Q: An aspartate sits beside a tyrosine in a loop of the target, a bacterial WYL domain-containing protein, at a site that also takes in strands and helices. The binder is a nanobody, and numbering runs sequentially along each chain.

Target: MQAKLLVDKKIMAHLVNSKKYYGLIEEVETDQGMELTFETEWISDGFPRWLITFADYATVLEPESLRIRLNELLVKMTD

Starting nanobody: QVQLQESGGGLVQAGGSLRLSCAASGSTSSIKYVGWYRQAPGKEREQVAGINRRGLAYYADSVKGRFTISRDNDTVYLQMNSLKPEDTAVYYCAASFIYFGLSRGGRNYWGQGTQVTVSS

This is the structural model for those sequences.
């Protein structure tokens, strides 16, 4: 399953190894930041938990199911 | 808890500009992401822009270079330049409590919408 993110350029140096591990297949620089596309089998657990570590340095462009999953995980963490 | 009010819509000729505002009130410190969406009659609602509290901004391909989203405290703006008849729609702002964008089933709040009509 594919996920597309918009990521602040500031954190890209911190992702050199992890982005490959999590299945990076495309990386495009834009005026707004880095658009990263991932192919991952772990869209429901390992992948969103990794994304939580990005905090406000990333937004999820696709898919909506990943945003739903992130919200579920964040609710559990605040309980 | 959070109320959103859009303003700035109206009728404009093609090539013109409008500036939409989304003013948030209530428990606004919890808002992490604001998006602008639009829906034309008979079409699905689509996101045209979004911004998080850090200022990381997203634009749909159909509006890149023409629209600019910005934030000033609890108000989010959408500057719309070089407007086309195809931009005619009801524009909604929406707020999320997570940084990663809006989601169905998440804590999202929606404004009532403002009509933008672009005449040829």

How do they meet?

A: All structures and binding changes here are computed predictions, not experimental observations. In CDR2, the binder's N52 and R54 engage that aspartate, D56, while its L56 and Y58 lie against the target's strands. In CDR3, F100 nestles among the target's helical L51, I52, L70 and L74. This design is the first reference, meaning the best so far, on which each trial builds.

Q: Is predicted binding preserved with R54S and Y99R?

A: No, it's reduced, and the reference stays. R54 has a salt bridge to target D56 and a hydrogen bond to target Y57, while Y99 in CDR3 rests against target A55 and D56. The variant has no reliable pose, but serine probably lacks the reach and charge to replace arginine.

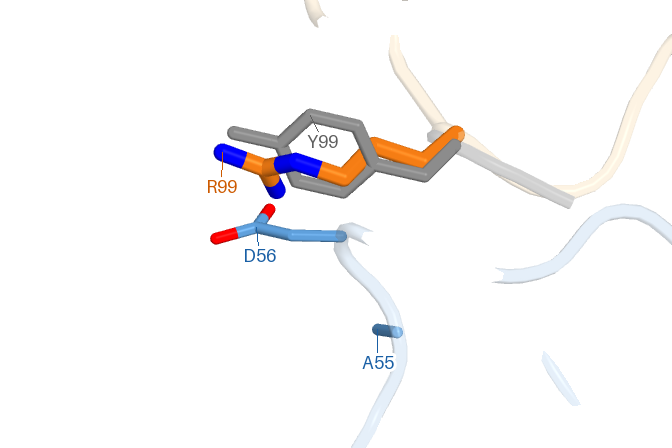
Y99R beside target A55 and D56, with the old side chain gray, the new one orange and target residues blue. Dashes in these pictures mark polar contacts in a single prediction; some don't hold up in repeat predictions, and the text doesn't count them.

Q: Judge N52Q with Y58H: does predicted binding drop?

A: No, it climbs, making this the reference. The longer Q52 keeps the hydrogen bond to the target's D56 backbone and adds one to its A58 backbone. H58 holds tyrosine's contact with target L61 and also hydrogen-bonds to target R67. The pose shifts, costing R54 its salt bridge but bringing binder L56 against target Y57 and T59, so neither mutation can take the credit alone.

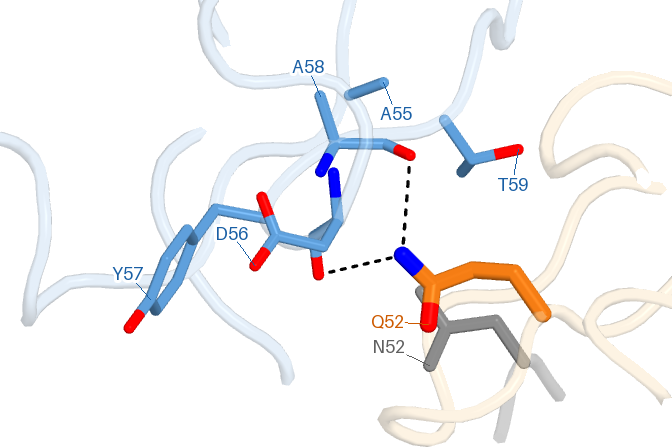
N52Q with the target stretch from A55 to T59.

Q: Are H58F and Y99A predicted to be deleterious?

A: Yes, severely, and both are discarded. Phenylalanine cannot make H58's hydrogen bond to target R67, and alanine removes the ring lying against target A55 and D56. With no dependable pose, the loss can't be apportioned.

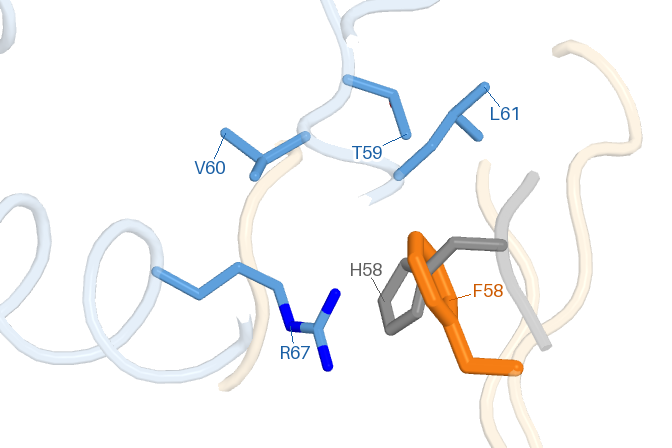
H58F near target T59, V60, L61 and R67.

Q: Do I98L and F100Y weaken or strengthen modelled binding?

A: They strengthen it and enter the reference. L98 stays against target N71 but trades L74 for V75 on that helix. Y100 keeps phenylalanine's contacts with target L70 and L74, adds I52, R67 and N71, and hydrogen-bonds to the target's A55 backbone. The backbones of binder Y100 and G101 also bond to N71. That closer hold on the helix may outweigh the hydrogen bonds lost from Q52 to target D56 and from H58 to target R67.

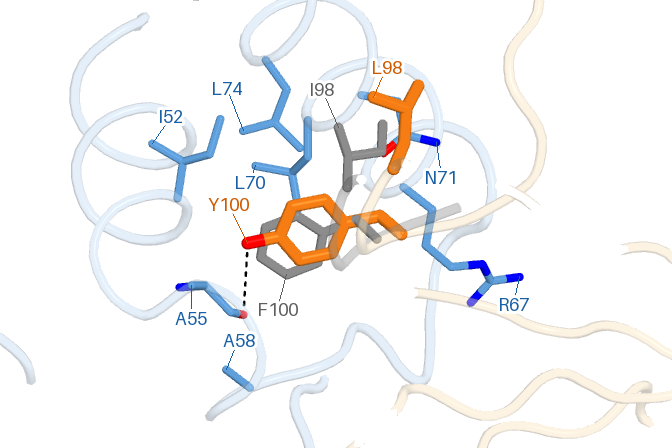
F100Y and I98L among target I52, A55, R67, L70, N71 and L74.

Q: Does predicted binding survive H58Y, L98G and Y100F?

A: No, it's greatly reduced, so the reference stands. Glycine strips away the side chain touching target N71 and V75, phenylalanine lacks Y100's hydroxyl, and tyrosine puts a larger ring by target L61 and R67. No credible pose shows which matters most.

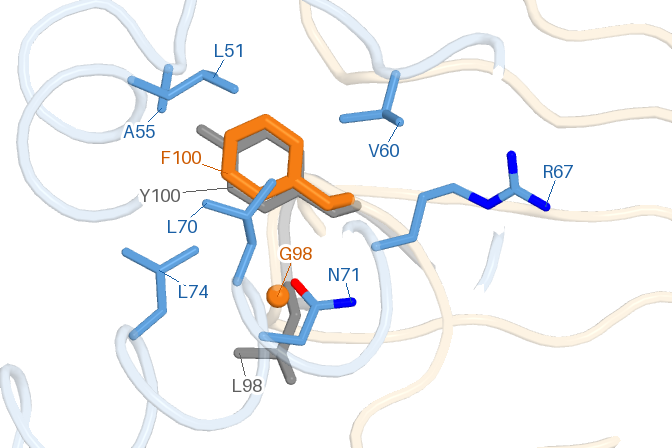
Y100F and L98G with target L51, A55, R67, L70, N71 and L74.

Q: Judge R54V with L98N: does computed binding drop?

A: Yes, sharply, and neither is kept. In this reference, R54 lies along target D56 and Y57 and pairs with target D8, which valine cannot do. Asparagine puts a polar group where L98 meets target V75. Either could hurt, though the variant's placement is uncertain.

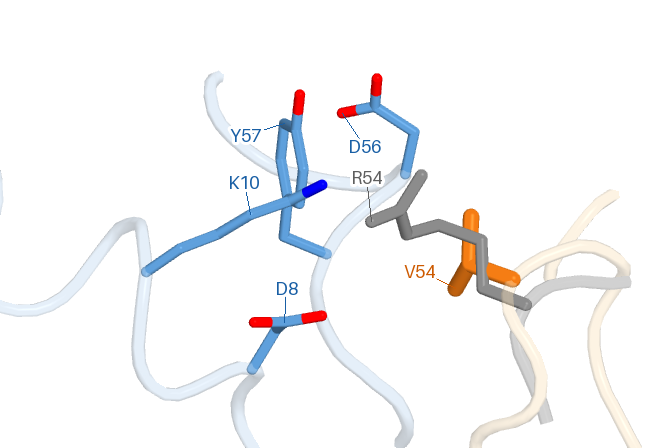
R54V near target D8, K10, D56 and Y57.

Q: Is the combination of Y33H, Q52N and Y99A deleterious in the model?

A: No, it is advantageous and becomes the reference. Position 33, in CDR1, makes no stable contact before or after. N52 returns to the target's D56 backbone, giving up glutamine's bonds to target A58 and T59. A99 only grazes target D56, N71 and L74, so the tyrosine appears dispensable here. R54 regains its hydrogen bond to target Y57, while Y100 loses its bond to target A55. These contacts don't clearly explain the gain.

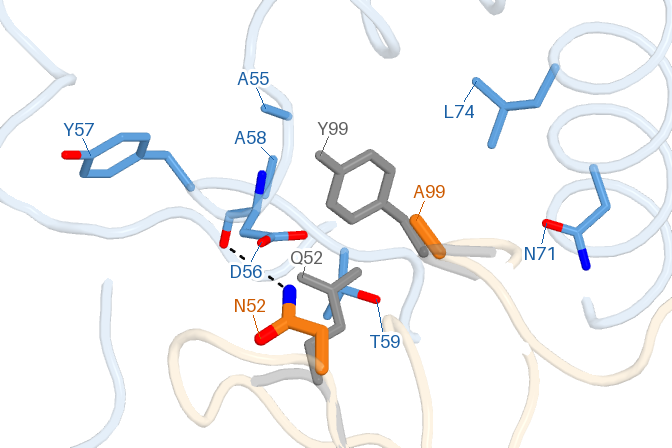
Q52N and Y99A with target A55 through T59, N71 and L74.

Q: Do N52Y and H58S weaken or strengthen predicted binding?

A: They weaken it greatly and are set aside. No convincing pose emerges. Tyrosine may be too bulky where N52 meets the target's D56 backbone, and serine too short to span target L61 and R67.

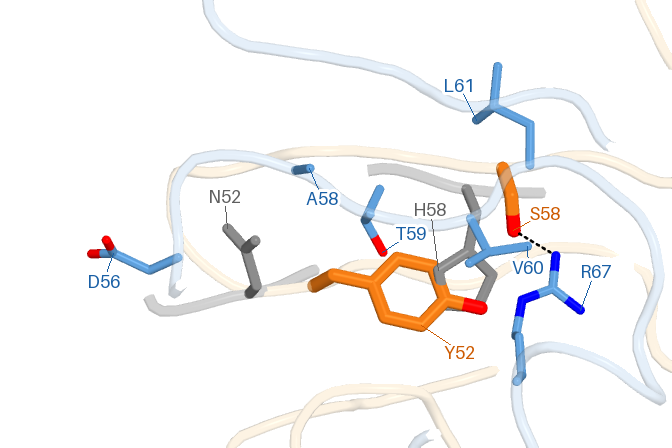
N52Y and H58S near target D56, A58, T59, L61 and R67.

Q: Is modelled binding preserved with R53Y, R54H and L98I?

A: No, it's far lower, leaving the reference unchanged. R53 only brushes target D56, whereas R54 lies along it and bonds to target Y57, which histidine may not reach. Isoleucine alters the branching beside target N71 and V75. Without a trustworthy pose, the cause stays open.

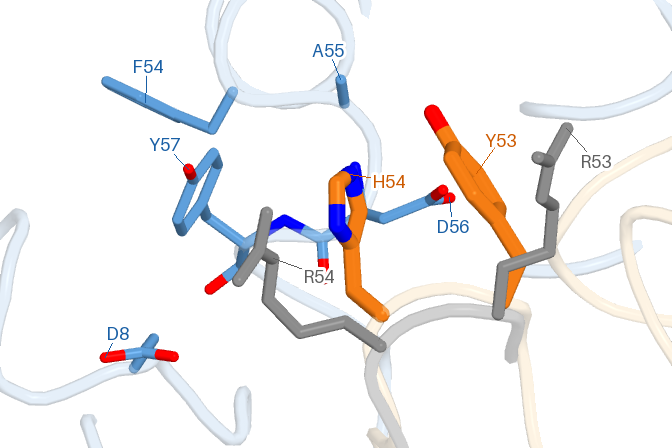
R54H and R53Y, laid onto the reference pose, near target D8, D56 and Y57.

Q: Judge R54S with Y100F: does predicted binding drop?

A: Yes, it drops, and the reference holds. S54 bonds to the target's D56 backbone but loses arginine's hold on target Y57, while N52 switches to the target's A58 backbone. F100 stays among target L51, L70 and L74 and keeps its backbone bond to target N71, yet no longer rests against that residue. Less contact in both loops may account for the decline.

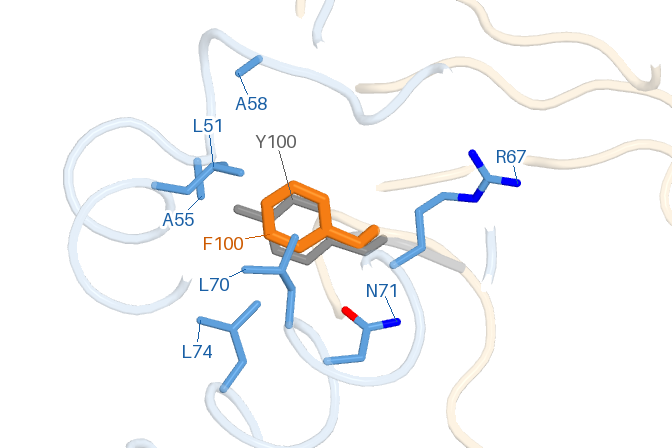
Y100F among target L51, A55, R67, L70, N71 and L74.

Q: Are G101K, L102F and R104W predicted to be deleterious?

A: Yes, strongly, and none carries forward. The backbones of G101 and L102 bond to target N71, and R104 lies against target I68 with a salt bridge to target E72. The new pose is unresolved, but tryptophan cannot pair charges, and replacing glycine may strain the loop.

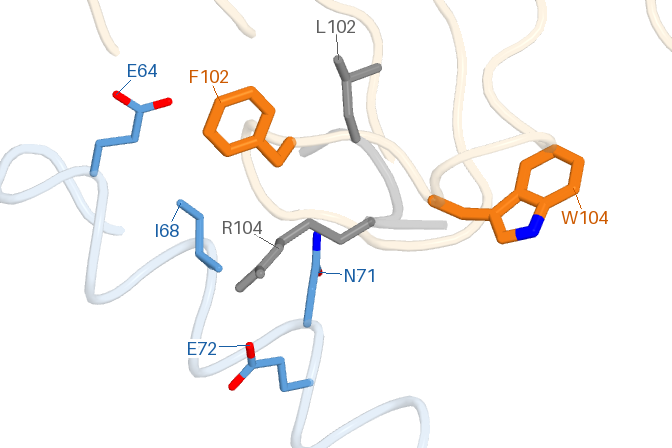
R104W and L102F, laid onto the reference pose, beside target E64, I68, N71 and E72.

Q: Do Y100W and L102S weaken or strengthen computed binding?

A: They weaken it, so the reference remains. W100 reaches the target's strand at A58, T59 and V60, giving up side-chain contact with its N71 and L74. S102 touches target I68 and bonds to target N71, but G101 loses its own bond there. The larger ring may pull CDR3 partly off the helix.

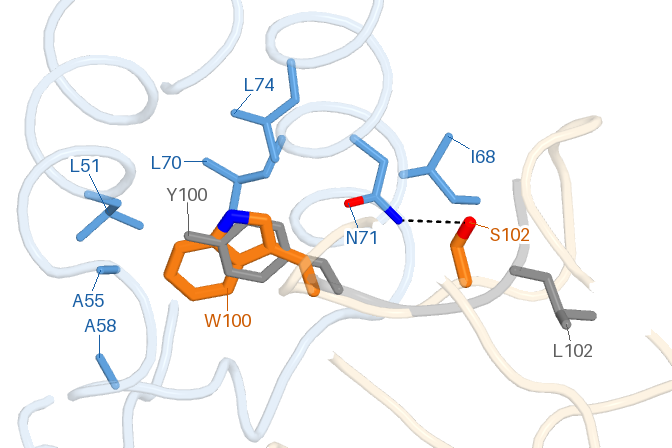
Y100W and L102S with target L51, A58, I68, L70, N71 and L74.

Q: Is predicted binding preserved with L56F and L98Y?

A: No, it's much reduced, and both are dropped. F56 keeps leucine's contacts with target L6, Y57, A58 and T59 and adds V7 and D8. Y98 keeps target N71 and V75, adds L74 and hydrogen-bonds to T78. These richer contacts don't explain the loss.

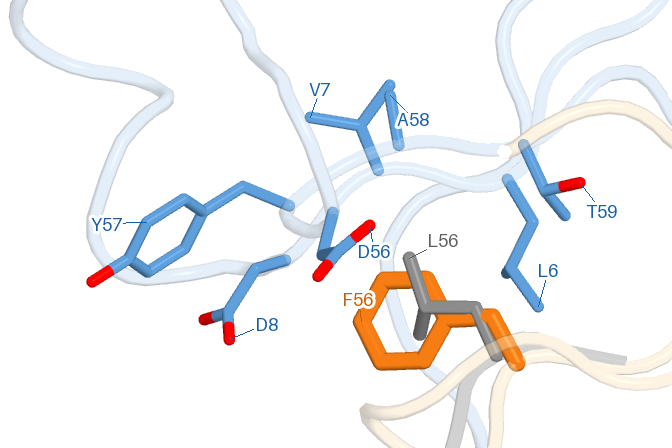
L56F against target L6, V7, D8, Y57, A58 and T59.

Q: Judge N52P with L102M: does modelled binding drop?

A: Yes, steeply, and the reference is unchanged. Proline cannot donate N52's hydrogen bond to the target's D56 backbone and may distort CDR2. Methionine could in principle keep L102's backbone bond to target N71, but there is no firm pose to check.

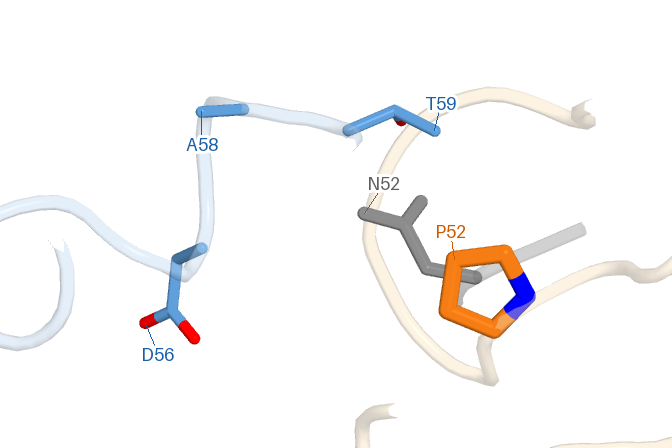
N52P near target D56, A58 and T59.

Q: Are Y100I and L102I deleterious to predicted binding?

A: Yes, heavily, and neither is adopted. The ring between target L51, L70 and L74 disappears, and branching next to the backbone may disturb both positions' bonds to target N71. This is inference, as the variant can't be placed reliably.

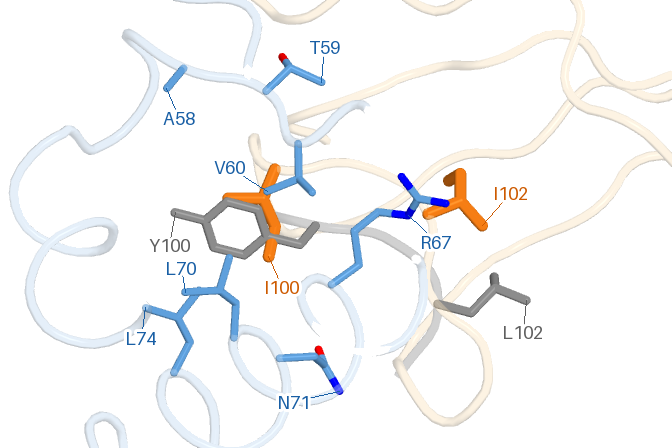
Y100I and L102I near target V60, R67, L70, N71 and L74.

Q: Do R53I, H58N and L98V weaken or strengthen binding in the model?

A: They weaken it substantially, so the reference stays. R53 has little contact to lose, but the smaller N58 may fall short of target L61 and R67, and V98 of target N71 and V75. No settled pose confirms this.

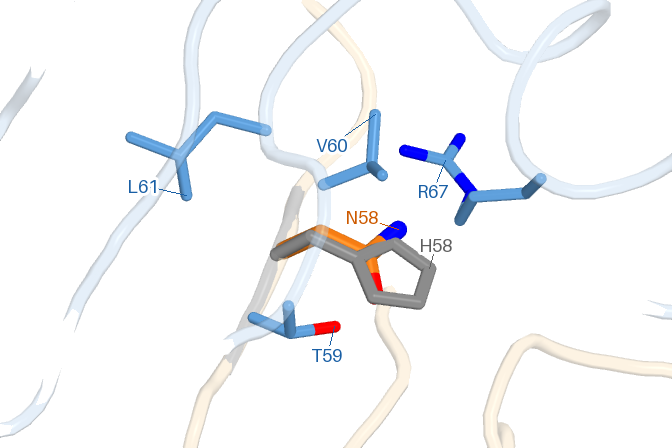
H58N, laid onto the reference pose, near target T59, V60, L61 and R67.

Q: Is computed binding preserved with N52L, R54Q and L56G?

A: No, it's drastically reduced, and all are discarded. The pose is indeterminate, but much of CDR2's grip is altered. Leucine can't make N52's bond to target D56, glutamine shortens the reach toward target Y57, and glycine leaves no side chain against target L6, A58 and T59.

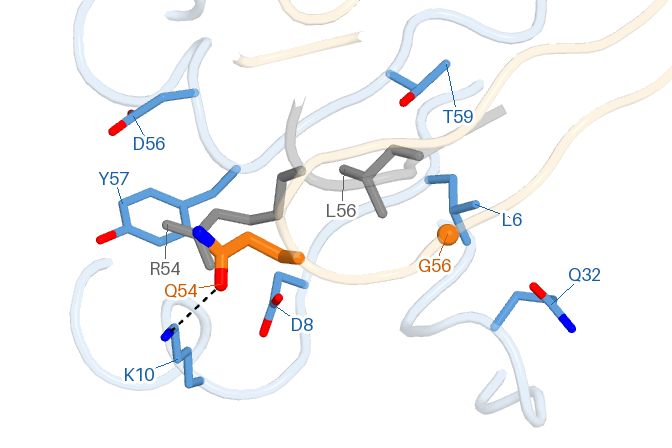
L56G and R54Q near target L6, D8, D56, Y57 and T59.

Q: Judge Y100L with L102F: does predicted binding drop?

A: Yes, a long way, and the reference stands. The pose shifts, and both backbones let go of target N71, with L100 bonding to the target's V60 backbone and F102 to its R67. L100 keeps target L51 and L70 but loses L74, and CDR2 sheds contacts with target Y57, T59 and R67. Leucine may fill the ring's space too poorly to hold the arrangement.

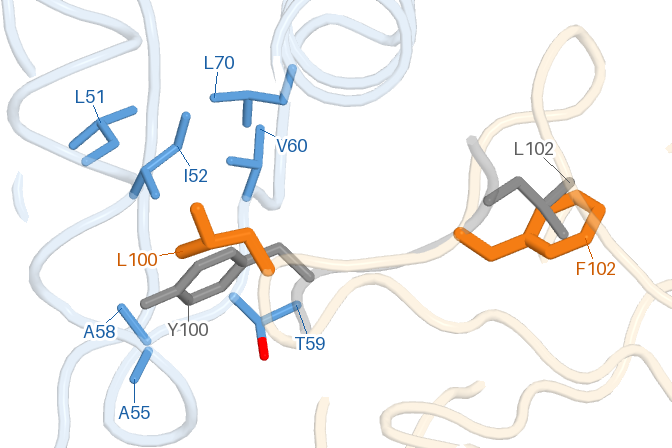
Y100L and L102F, with the old binder laid onto the new pose, near target L51, A58, V60 and L70.

Q: Are H58Y and L98N predicted to be deleterious?

A: Yes, markedly, and neither is retained. Y58 touches target L61 and R67 just as histidine does. N98 keeps target N71 but loses V75, which suggests a nonpolar side chain suits that spot, though the ring swap may also contribute.

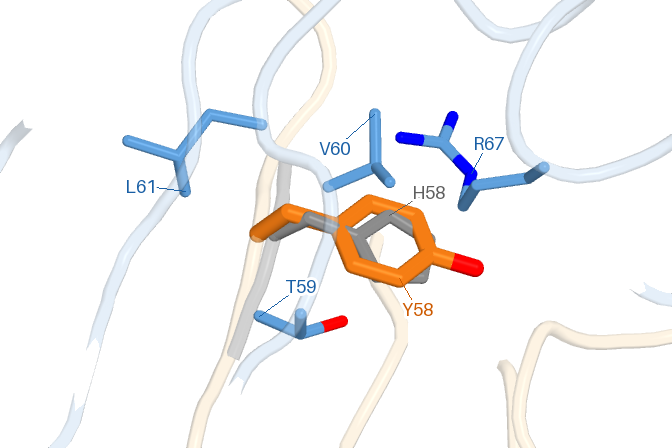
H58Y beside target T59, V60, L61 and R67.

Q: Which design comes out best overall?

A: The reference formed by Y33H, Q52N and Y99A, which is predicted to bind far better than the start, with a confidently modelled interface. Its net mutations are Y33H, Y58H, I98L, Y99A and F100Y.

Final nanobody: QVQLQESGGGLVQAGGSLRLSCAASGSTSSIKHVGWYRQAPGKEREQVAGINRRGLAHYADSVKGRFTISRDNDTVYLQMNSLKPEDTAVYYCAASFLAYGLSRGGRNYWGQGTQVTVSS

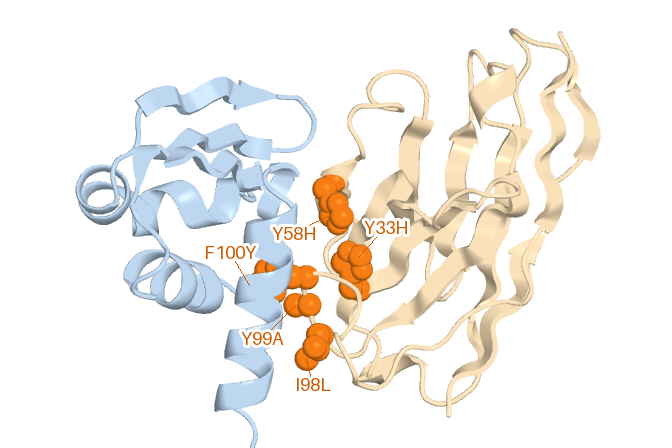
The final complex, with the target pale blue, the binder pale orange and side chains that differ from the start as orange spheres.

Q: What does this target want from a binder?

A: The predictions favor a grip from both CDR2 and CDR3, though mutations always come in groups, so each preference is an inference. In CDR3, they favor tyrosine at 100 among target L51, L70 and L74, leucine at 98 against target V75, and a backbone from 100 to 102 that hydrogen-bonds to target N71. R104 adds a salt bridge to target E72, and alanine suffices at 99.

In CDR2, they favor an amide side chain at 52 for the target's backbone, arginine at 54 along target D56 and Y57, leucine at 56 against the strands, and histidine at 58 by target L61 and R67. From the framework, Q47 bonds to target R67 and K64 pairs with target E62.

The predictions argue against replacing R54, putting an aliphatic residue or tryptophan at 100, shrinking 98 or making it polar, and enlarging both 56 and 98 just to add contact.